Biochemist: The target is a YlxR domain-containing protein from Intrasporangiaceae: MADRTGLRAEPSRTCVGCRGTDSWSALLRVVAVTDGDTRGSTPVHLRPDPRHQMPGRGAWLHPRTDCFELAVRRKAFGRALRLQAPVDVSAVAQHLGVQLA

The starting binder is a nanobody: EVQLVESGGGVVQPGGSLRLSCAASGFTISDSWMYWYRQAAGIERELIAYILVLGFVYYVDSVKGRFTISRDNSENTMYLQMNSLRAEDTGLYYCARRDPSKPRIGYSEEAIDHWGQGTLVTVSS

Predicted complex (target, then binder):
């Protein structure tokens, strides 16, 4: 798979919501907020990493409301990030501009 | 059998308001992704808003801030409150249900398994 230059394609990642694959540049990376201590209070806070620069394991998501809902309903963030505690997705929702009716 | 029945369309002046209803039967509306589409003369039918199972909503830019989608689970009905109506909002308005067997994401008409008959909205001075 080649980009416009014909030399090489960007890495692909799987959206944790819809399970579709896409170029990593089309996806939002989501990480858990830790400083090495994942024990602490519940829930674990998730953070958007739109520049793909934060350390640690990431979960990948199409930046769309429908993929976000699938990920929440299926508890996919916690599973992809190997977390043992419930997660707080509010920062990710805010980044995406997701509205609740 | 699944049915969707829209109502509430009519003739209004620019700046006016209308509230559309989509009464659902044969399924529980809060268990489905539900959509509003509209079709103006000479244009393909277009998505305008949706409400998902957990209550997340989306609006296309042309209606954002003017239209509000909602539902009343006790009445098994979805609504579209349309404020500040403009001439370009004229068209036939449809509610639609996402096919629950389609696992992939998007609001393409391919994913819709049921449509209402439509309710006409006319915005004229």

Where do they meet?

Structural biologist: Along the target's helix from T65 to R73, with loop residues C18 and V98 to A101 nearby. The binder's CDR2 spans the helix and the target's tail, while CDR1 and CDR3 meet around target D66 and L70. Numbering is sequential along each chain, not by an antibody scheme. All structures and effects on binding here come from computation, not experiment.

Biochemist: With that design as the baseline, what does the binder swap L52->Y do?

Structural biologist: L52, in CDR2, rests against target T65, D66 and E69. The swap is predicted to be very harmful. No reliable pose emerges, perhaps because tyrosine's ring is too bulky so close to the helix.

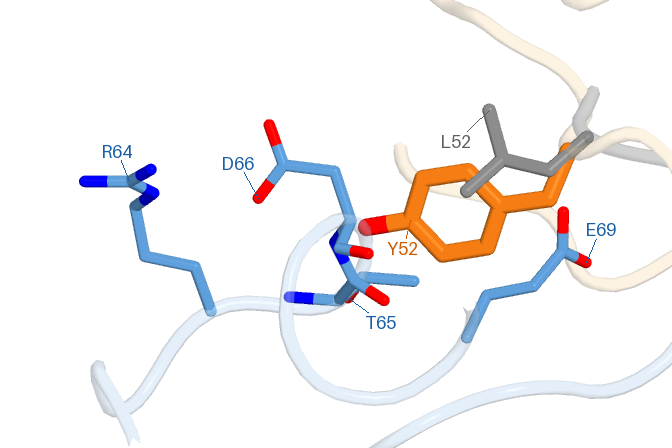
L52->Y laid onto the earlier pose near target T65, D66 and E69, with the old side chain gray, the new one orange and target residues blue. Throughout, dashed lines are the polar contacts of just the one model drawn; only those that persist from model to model count as bonds in the text.

Biochemist: What about L52->F/L54->P?

Structural biologist: Alongside L52, binder L54 touches target E69, V72 and R73, and its backbone hydrogen-bonds to E69. This variant is predicted to impair binding severely and cannot be placed with confidence. Proline lacks an amide hydrogen and could break that bond, though the ring at 52 is also suspect.

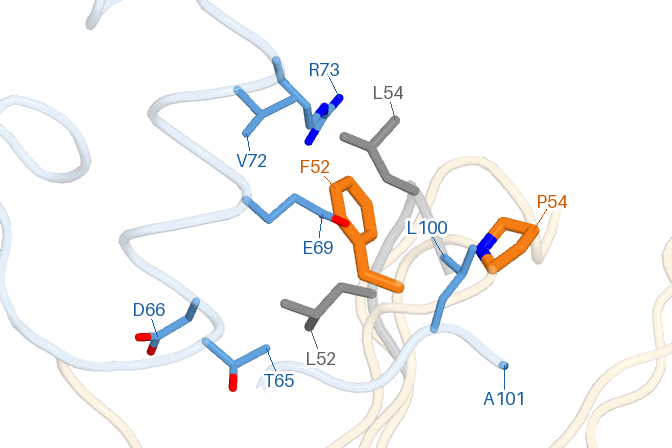
L52->F/L54->P laid onto the earlier pose, with target T65, E69, V72 and R73.

Biochemist: And W33->N/V53->Y?

Structural biologist: W33, in CDR1, lies against target D66 and L70 and hydrogen-bonds to E69. Binder V53 bonds to that same glutamate through its backbone and touches target R73. The pair is predicted to be very harmful, leaving no dependable pose. Losing the broad indole, crowding position 53, or both could explain it.

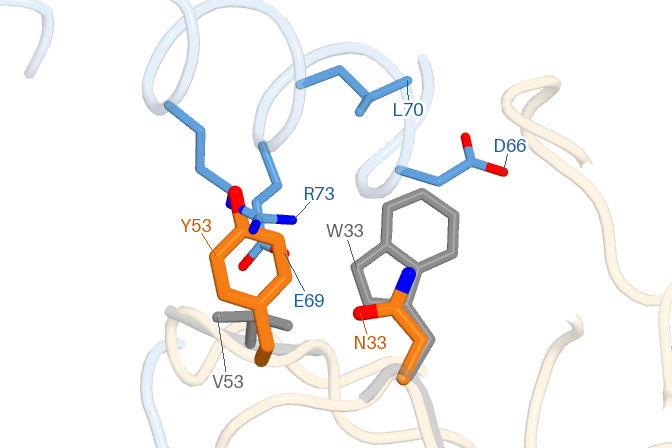
W33->N/V53->Y laid onto the earlier pose, with target D66, E69, L70 and R73.

Biochemist: How does V53->W/R104->D fare?

Structural biologist: V53 sits against target R73, while R104 in CDR3 only grazes target C18, R19 and G20. The variant is predicted to impair binding greatly. Its placement is uncertain, and I cannot separate tryptophan's bulk from the charge reversal.

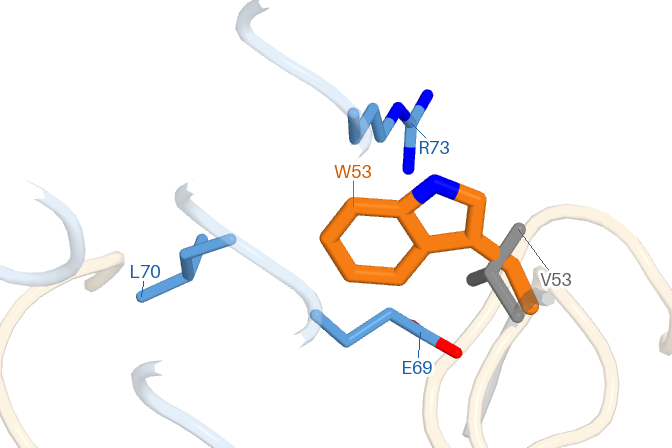
V53->W beside target E69, L70 and R73.

Biochemist: What happens with V53->L/I105->S/G106->P?

Structural biologist: Besides V53 at the helix, this changes two CDR3 residues: I105, which contacts target C18, D66, C67 and L70, and G106, whose backbone hydrogen-bonds to target D66. The combination is predicted to be very harmful. No convincing complex forms in the model. Serine may give up useful nonpolar contact, but any of the swaps could contribute.

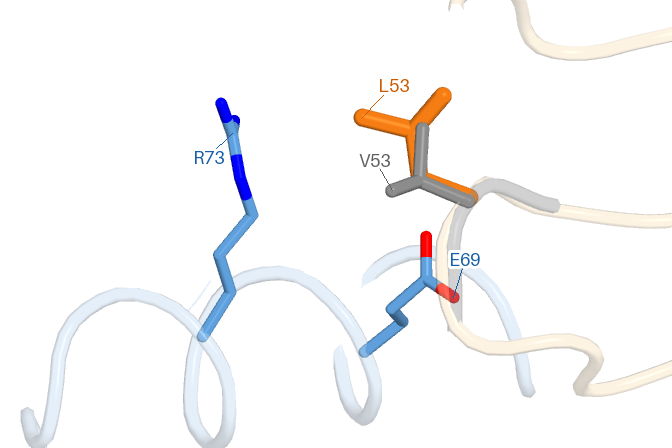
V53->L beside target E69 and R73.

Biochemist: And G106->P alone?

Structural biologist: It replaces just the glycine bonded to target D66, and it is predicted to improve binding. Proline packs against D66 in place of the hydrogen bond, and its ring may steady the loop. The previous loss therefore probably involved the other swaps, alone or in combination with this one. G106->P enters the baseline.

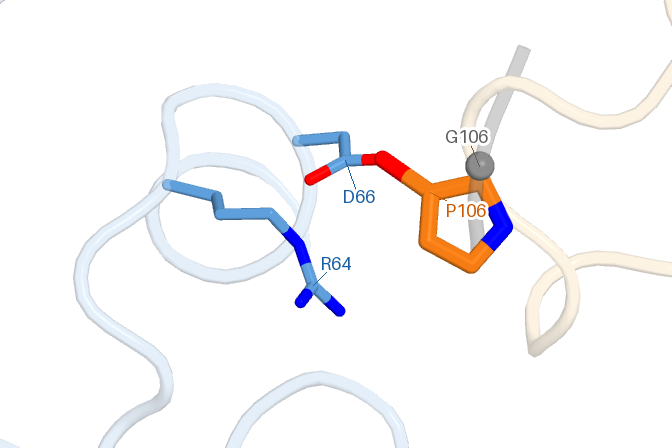
G106->P beside target R64 and D66.

Biochemist: On that baseline, what does L52->F/L54->G do?

Structural biologist: Both leucines lie along the target helix and touch its E69. Replacing them is predicted to impair binding sharply, with no trustworthy pose. Phenylalanine may crowd the helix, while glycine removes a packing side chain and may loosen CDR2.

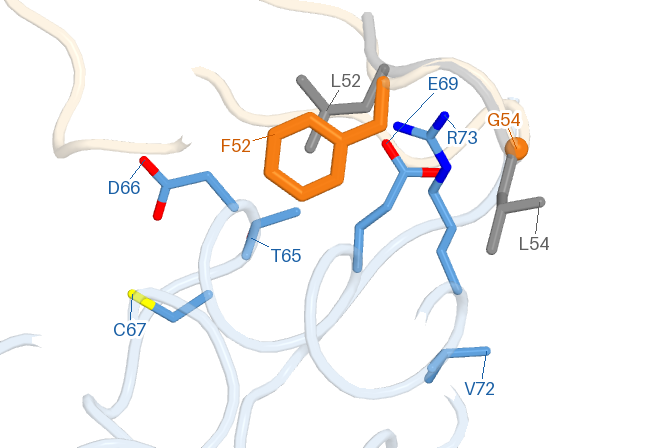
L52->F/L54->G laid onto the earlier pose, with target T65, D66, E69 and V72.

Biochemist: What of V53->F/L54->G/F56->I?

Structural biologist: V53 and L54 hold target E69 through their backbones, and F56 nestles among target F68, E69, V98 and L100. This variant is predicted to be highly harmful. Its contacts are unresolved, but reshaping so much of CDR2 plausibly spoils the fit between helix and tail.

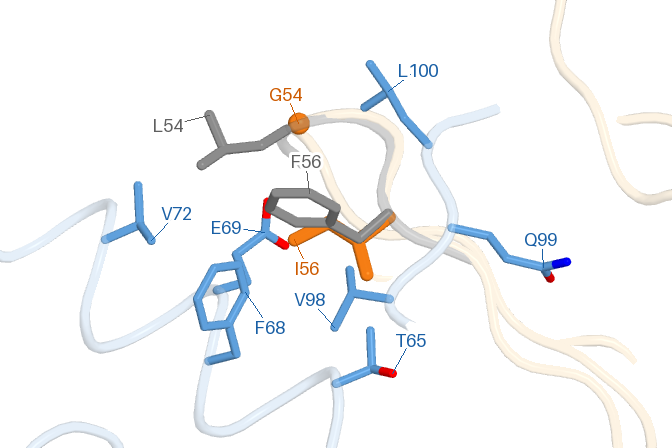
L54->G/F56->I laid onto the earlier pose, with target F68, E69, V72, V98 and L100.

Biochemist: And G55->Y?

Structural biologist: G55, in CDR2, makes a backbone-to-backbone hydrogen bond with target A101. This single swap is predicted to impair binding severely. There is no reliable pose to inspect, but the turn may need glycine's backbone freedom or lack room for a ring.

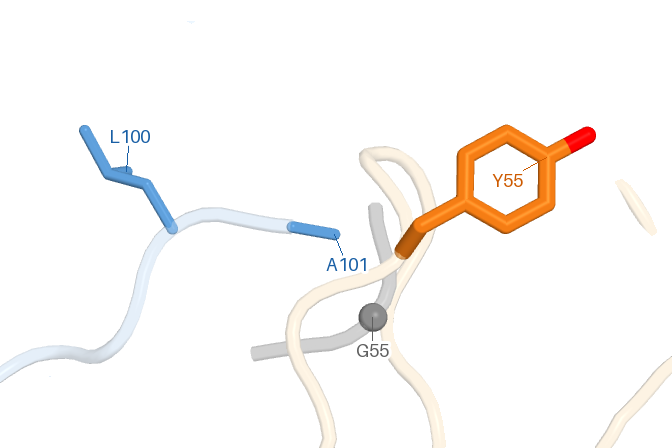
G55->Y beside target L100 and A101.

Biochemist: How about L54->I/F56->Y?

Structural biologist: L54 covers target V72 and R73, and F56 reaches the nonpolar patch around target F68. The pair is predicted to be very harmful, and the binder finds no clear position. Isoleucine branches nearer the backbone and tyrosine may bury a hydroxyl, so either could upset a close fit.

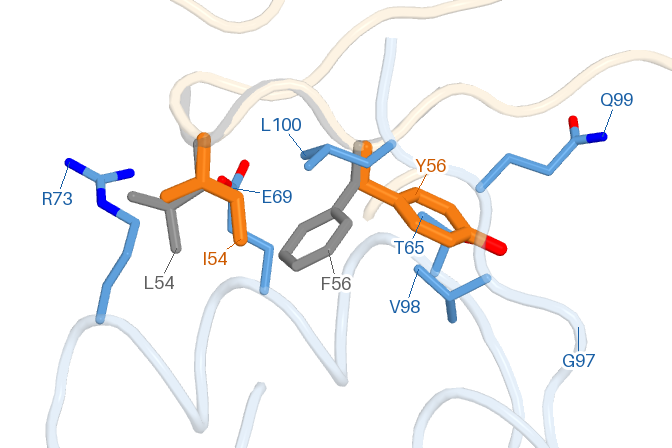
L54->I/F56->Y laid onto the earlier pose, with target E69, R73, V98 and L100.

Biochemist: What does L52->F/L54->G/Y107->R give?

Structural biologist: Along with the helix-facing leucines, it replaces CDR3's Y107, which leans on target R64 and D66. It is predicted to impair binding greatly, again without a credible pose. Arginine evidently cannot make up for the two CDR2 swaps, and its own effect stays unknown.

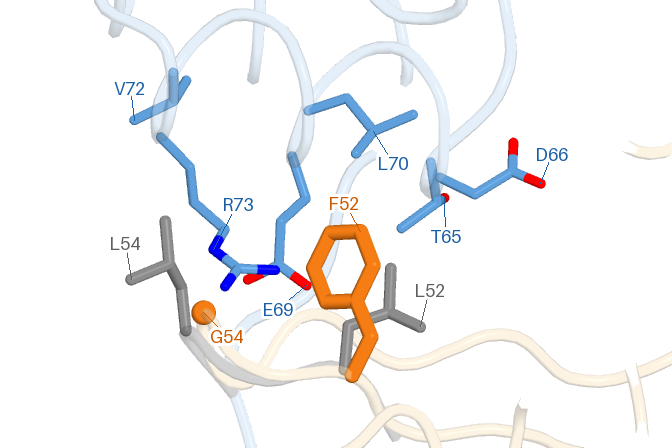
L52->F/L54->G laid onto the earlier pose, with target D66, E69, V72 and R73.

Biochemist: And Y107->P?

Structural biologist: Taking that tyrosine away from target R64 and D66 is predicted to be harmless, with no real gain. P107 touches D66, while binder P106 loses its contact there. The aromatic ring seems dispensable, but the baseline stays as it is.

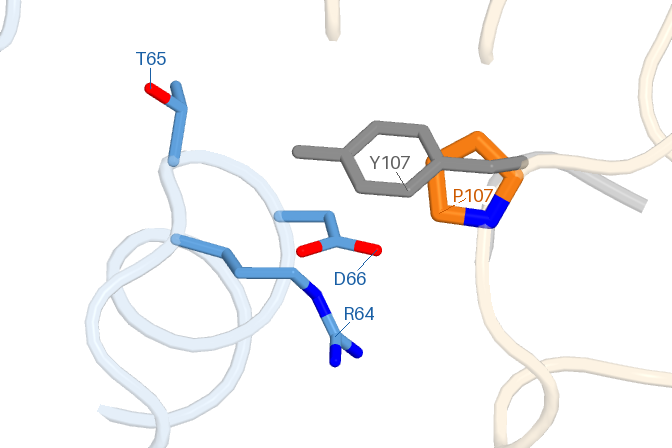
Y107->P beside target R64, T65 and D66.

Biochemist: What about P100->E/I105->P?

Structural biologist: Neither CDR3 residue holds a steady target contact in this baseline, although I105 did at the start. The pair is predicted to be helpful. Binder E100 forms a salt bridge with target R73, and P105 settles against target C18 and R64. Charge pairing and a stiffer loop are both plausible causes, and neither swap is isolated. Both are carried forward.

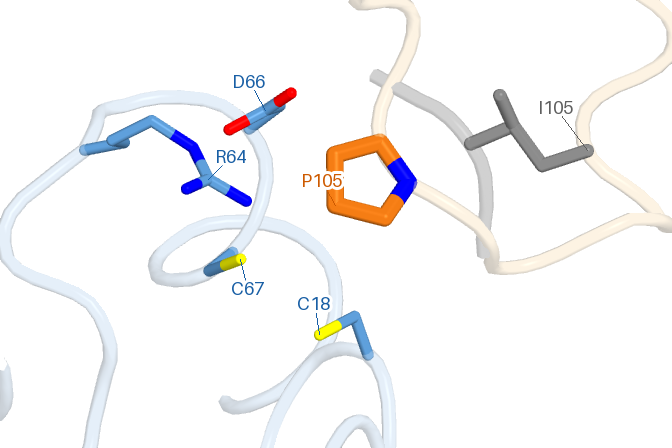
I105->P beside target C18, R64, D66 and C67.

Biochemist: How does V53->I compare with that?

Structural biologist: V53 has its backbone bond to target E69 and its contact with R73. The swap is predicted to be harmless, leaving things about level. Isoleucine keeps both interactions, probably because it branches like valine, and binder R104 gains contact with target C18. The baseline is unchanged.

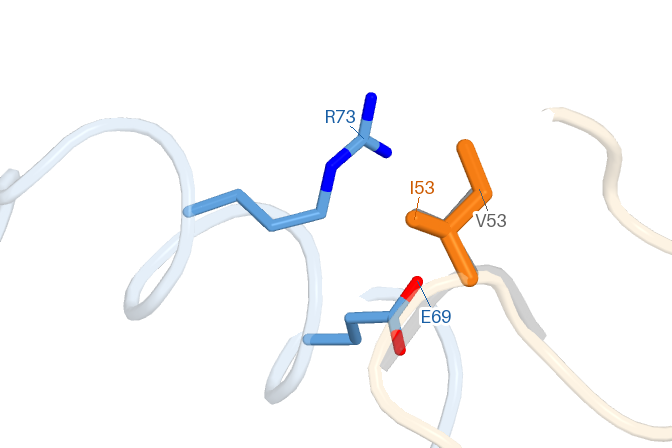
V53->I beside target E69 and R73.

Biochemist: And L52->M?

Structural biologist: L52 meets target T65, D66 and E69. Methionine is predicted to be harmless but no better, so it is not kept. It touches T65 and E69 in a shifted pose. Binder W33 trades packing with target L70 for T65 and E69, binder Y50 goes from packing against T65 to hydrogen-bonding with it, and V53 leaves target R73. A flexible chain may adapt where a rigid ring cannot.

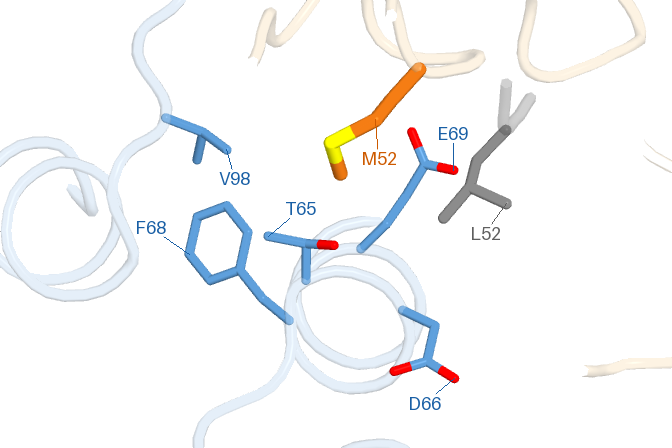
L52->M beside target T65, D66, F68 and E69.

Biochemist: What does F56->W do?

Structural biologist: F56 sits among target F68, E69, V98 and L100. Tryptophan is predicted to be very harmful. It keeps those neighbors and adds target T65 and V72, so the contacts alone do not explain the loss. The larger ring may fit only with strain.

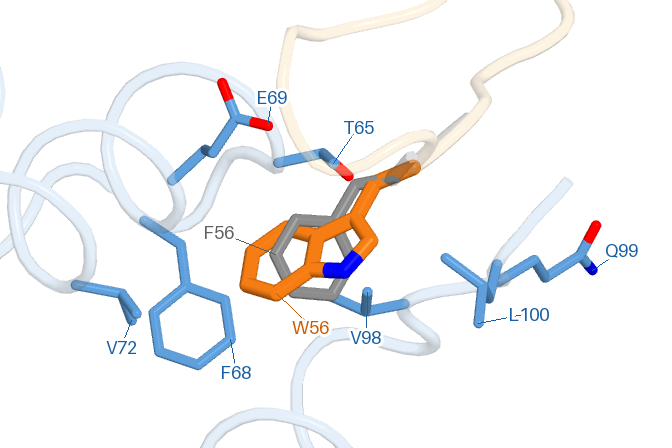
F56->W among target T65, F68, E69, V72, V98 and L100.

Biochemist: And V53->I/P103->F/Y107->P?

Structural biologist: V53 contacts target E69 and R73. In CDR3, P103 just brushes target C18, and Y107 now both hydrogen-bonds to and rests on target R64. Together the swaps are predicted to improve binding, and all join the baseline. I53 preserves valine's contacts, F103 has no lasting contact, and P107 only skims R64, which leaves the gain unexplained. V53->I and Y107->P were each neutral alone, the latter on an earlier baseline, so F103 or a combined effect on loop shape may be responsible.

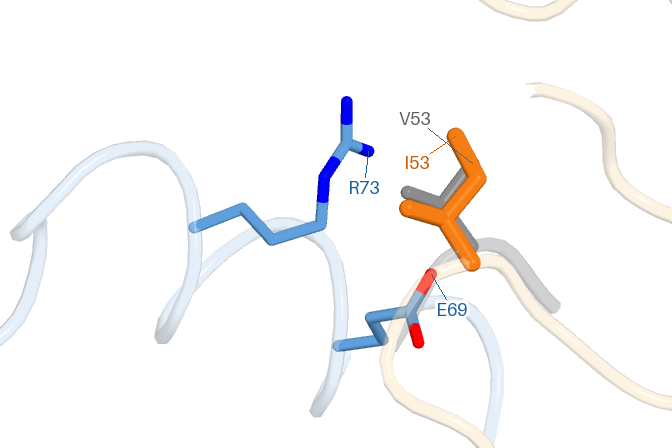
V53->I with target E69 and R73.

Biochemist: What happens with I53->W/F56->L/V57->I?

Structural biologist: I53 contacts target E69 and R73, and F56 occupies the nonpolar patch. V57, also in CDR2, pairs its backbone with target Q99 and touches Q99 and A101. The variant is predicted to impair binding severely and has no dependable pose. Extra bulk at 53 or poorer filling at 56 would fit earlier variants, but no single swap can be blamed.

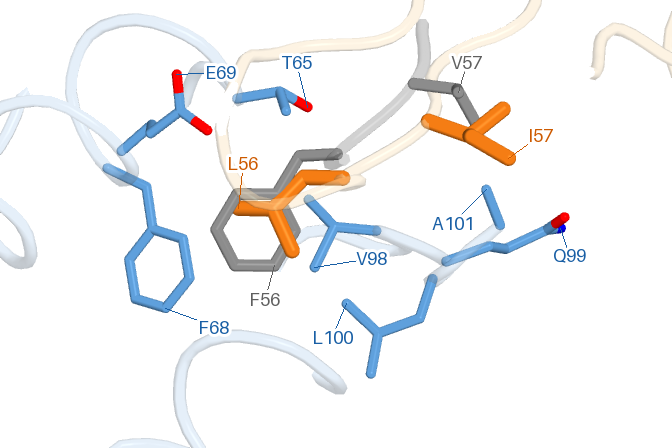
F56->L/V57->I near target F68, V98, Q99, L100 and A101.

Biochemist: Which design comes out best overall?

Structural biologist: The one carrying V53->I/P100->E/P103->F/I105->P/G106->P/Y107->P. That set is predicted to improve binding greatly over the start, with a confidently modelled interface. Its sequence is: EVQLVESGGGVVQPGGSLRLSCAASGFTISDSWMYWYRQAAGIERELIAYILILGFVYYVDSVKGRFTISRDNSENTMYLQMNSLRAEDTGLYYCARRDESKFRPPPSEEAIDHWGQGTLVTVSS

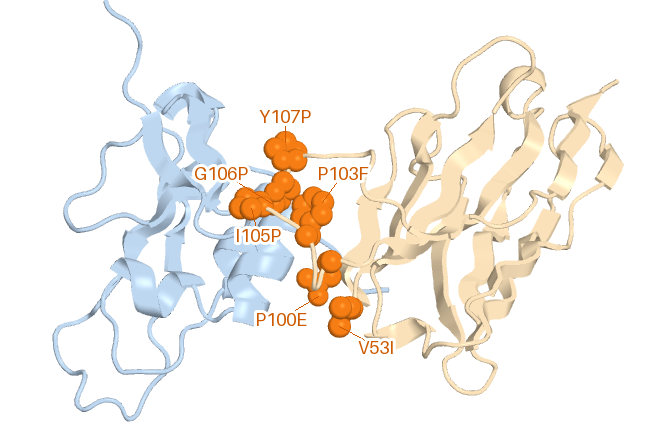
The whole final complex, with the target pale blue, the binder pale orange and side chains that differ from the start as orange spheres.

Biochemist: So what does this target want from a binder?

Structural biologist: The predictions favor a closely fitted CDR2 and hydrogen bonds to target E69 from binder W33 and the backbone at 53 and 54. W33 also covers target D66 and L70, and binder Y50 meets target T65. Along the helix, they favor leucine or methionine at binder position 52, valine or isoleucine at 53, and leucine at 54, though 33 and 54 changed only alongside other positions. Toward the tail, they favor phenylalanine at 56 against target F68, V98 and L100, with binder G55 and V57 pairing backbones with target A101 and Q99.

CDR3 offers more freedom. There the predictions favor proline at 106, and glutamate at 100 facing target R73 together with proline at 105 against target C18. F103 and P107 belong to the best design without a clear role in contact.

They argue against tyrosine at 52 or 55 and tryptophan at 56, each predicted to be very harmful alone. Phenylalanine at 52, aromatics at 53, and glycine or proline at 54 also look risky, though that evidence comes only from combined swaps.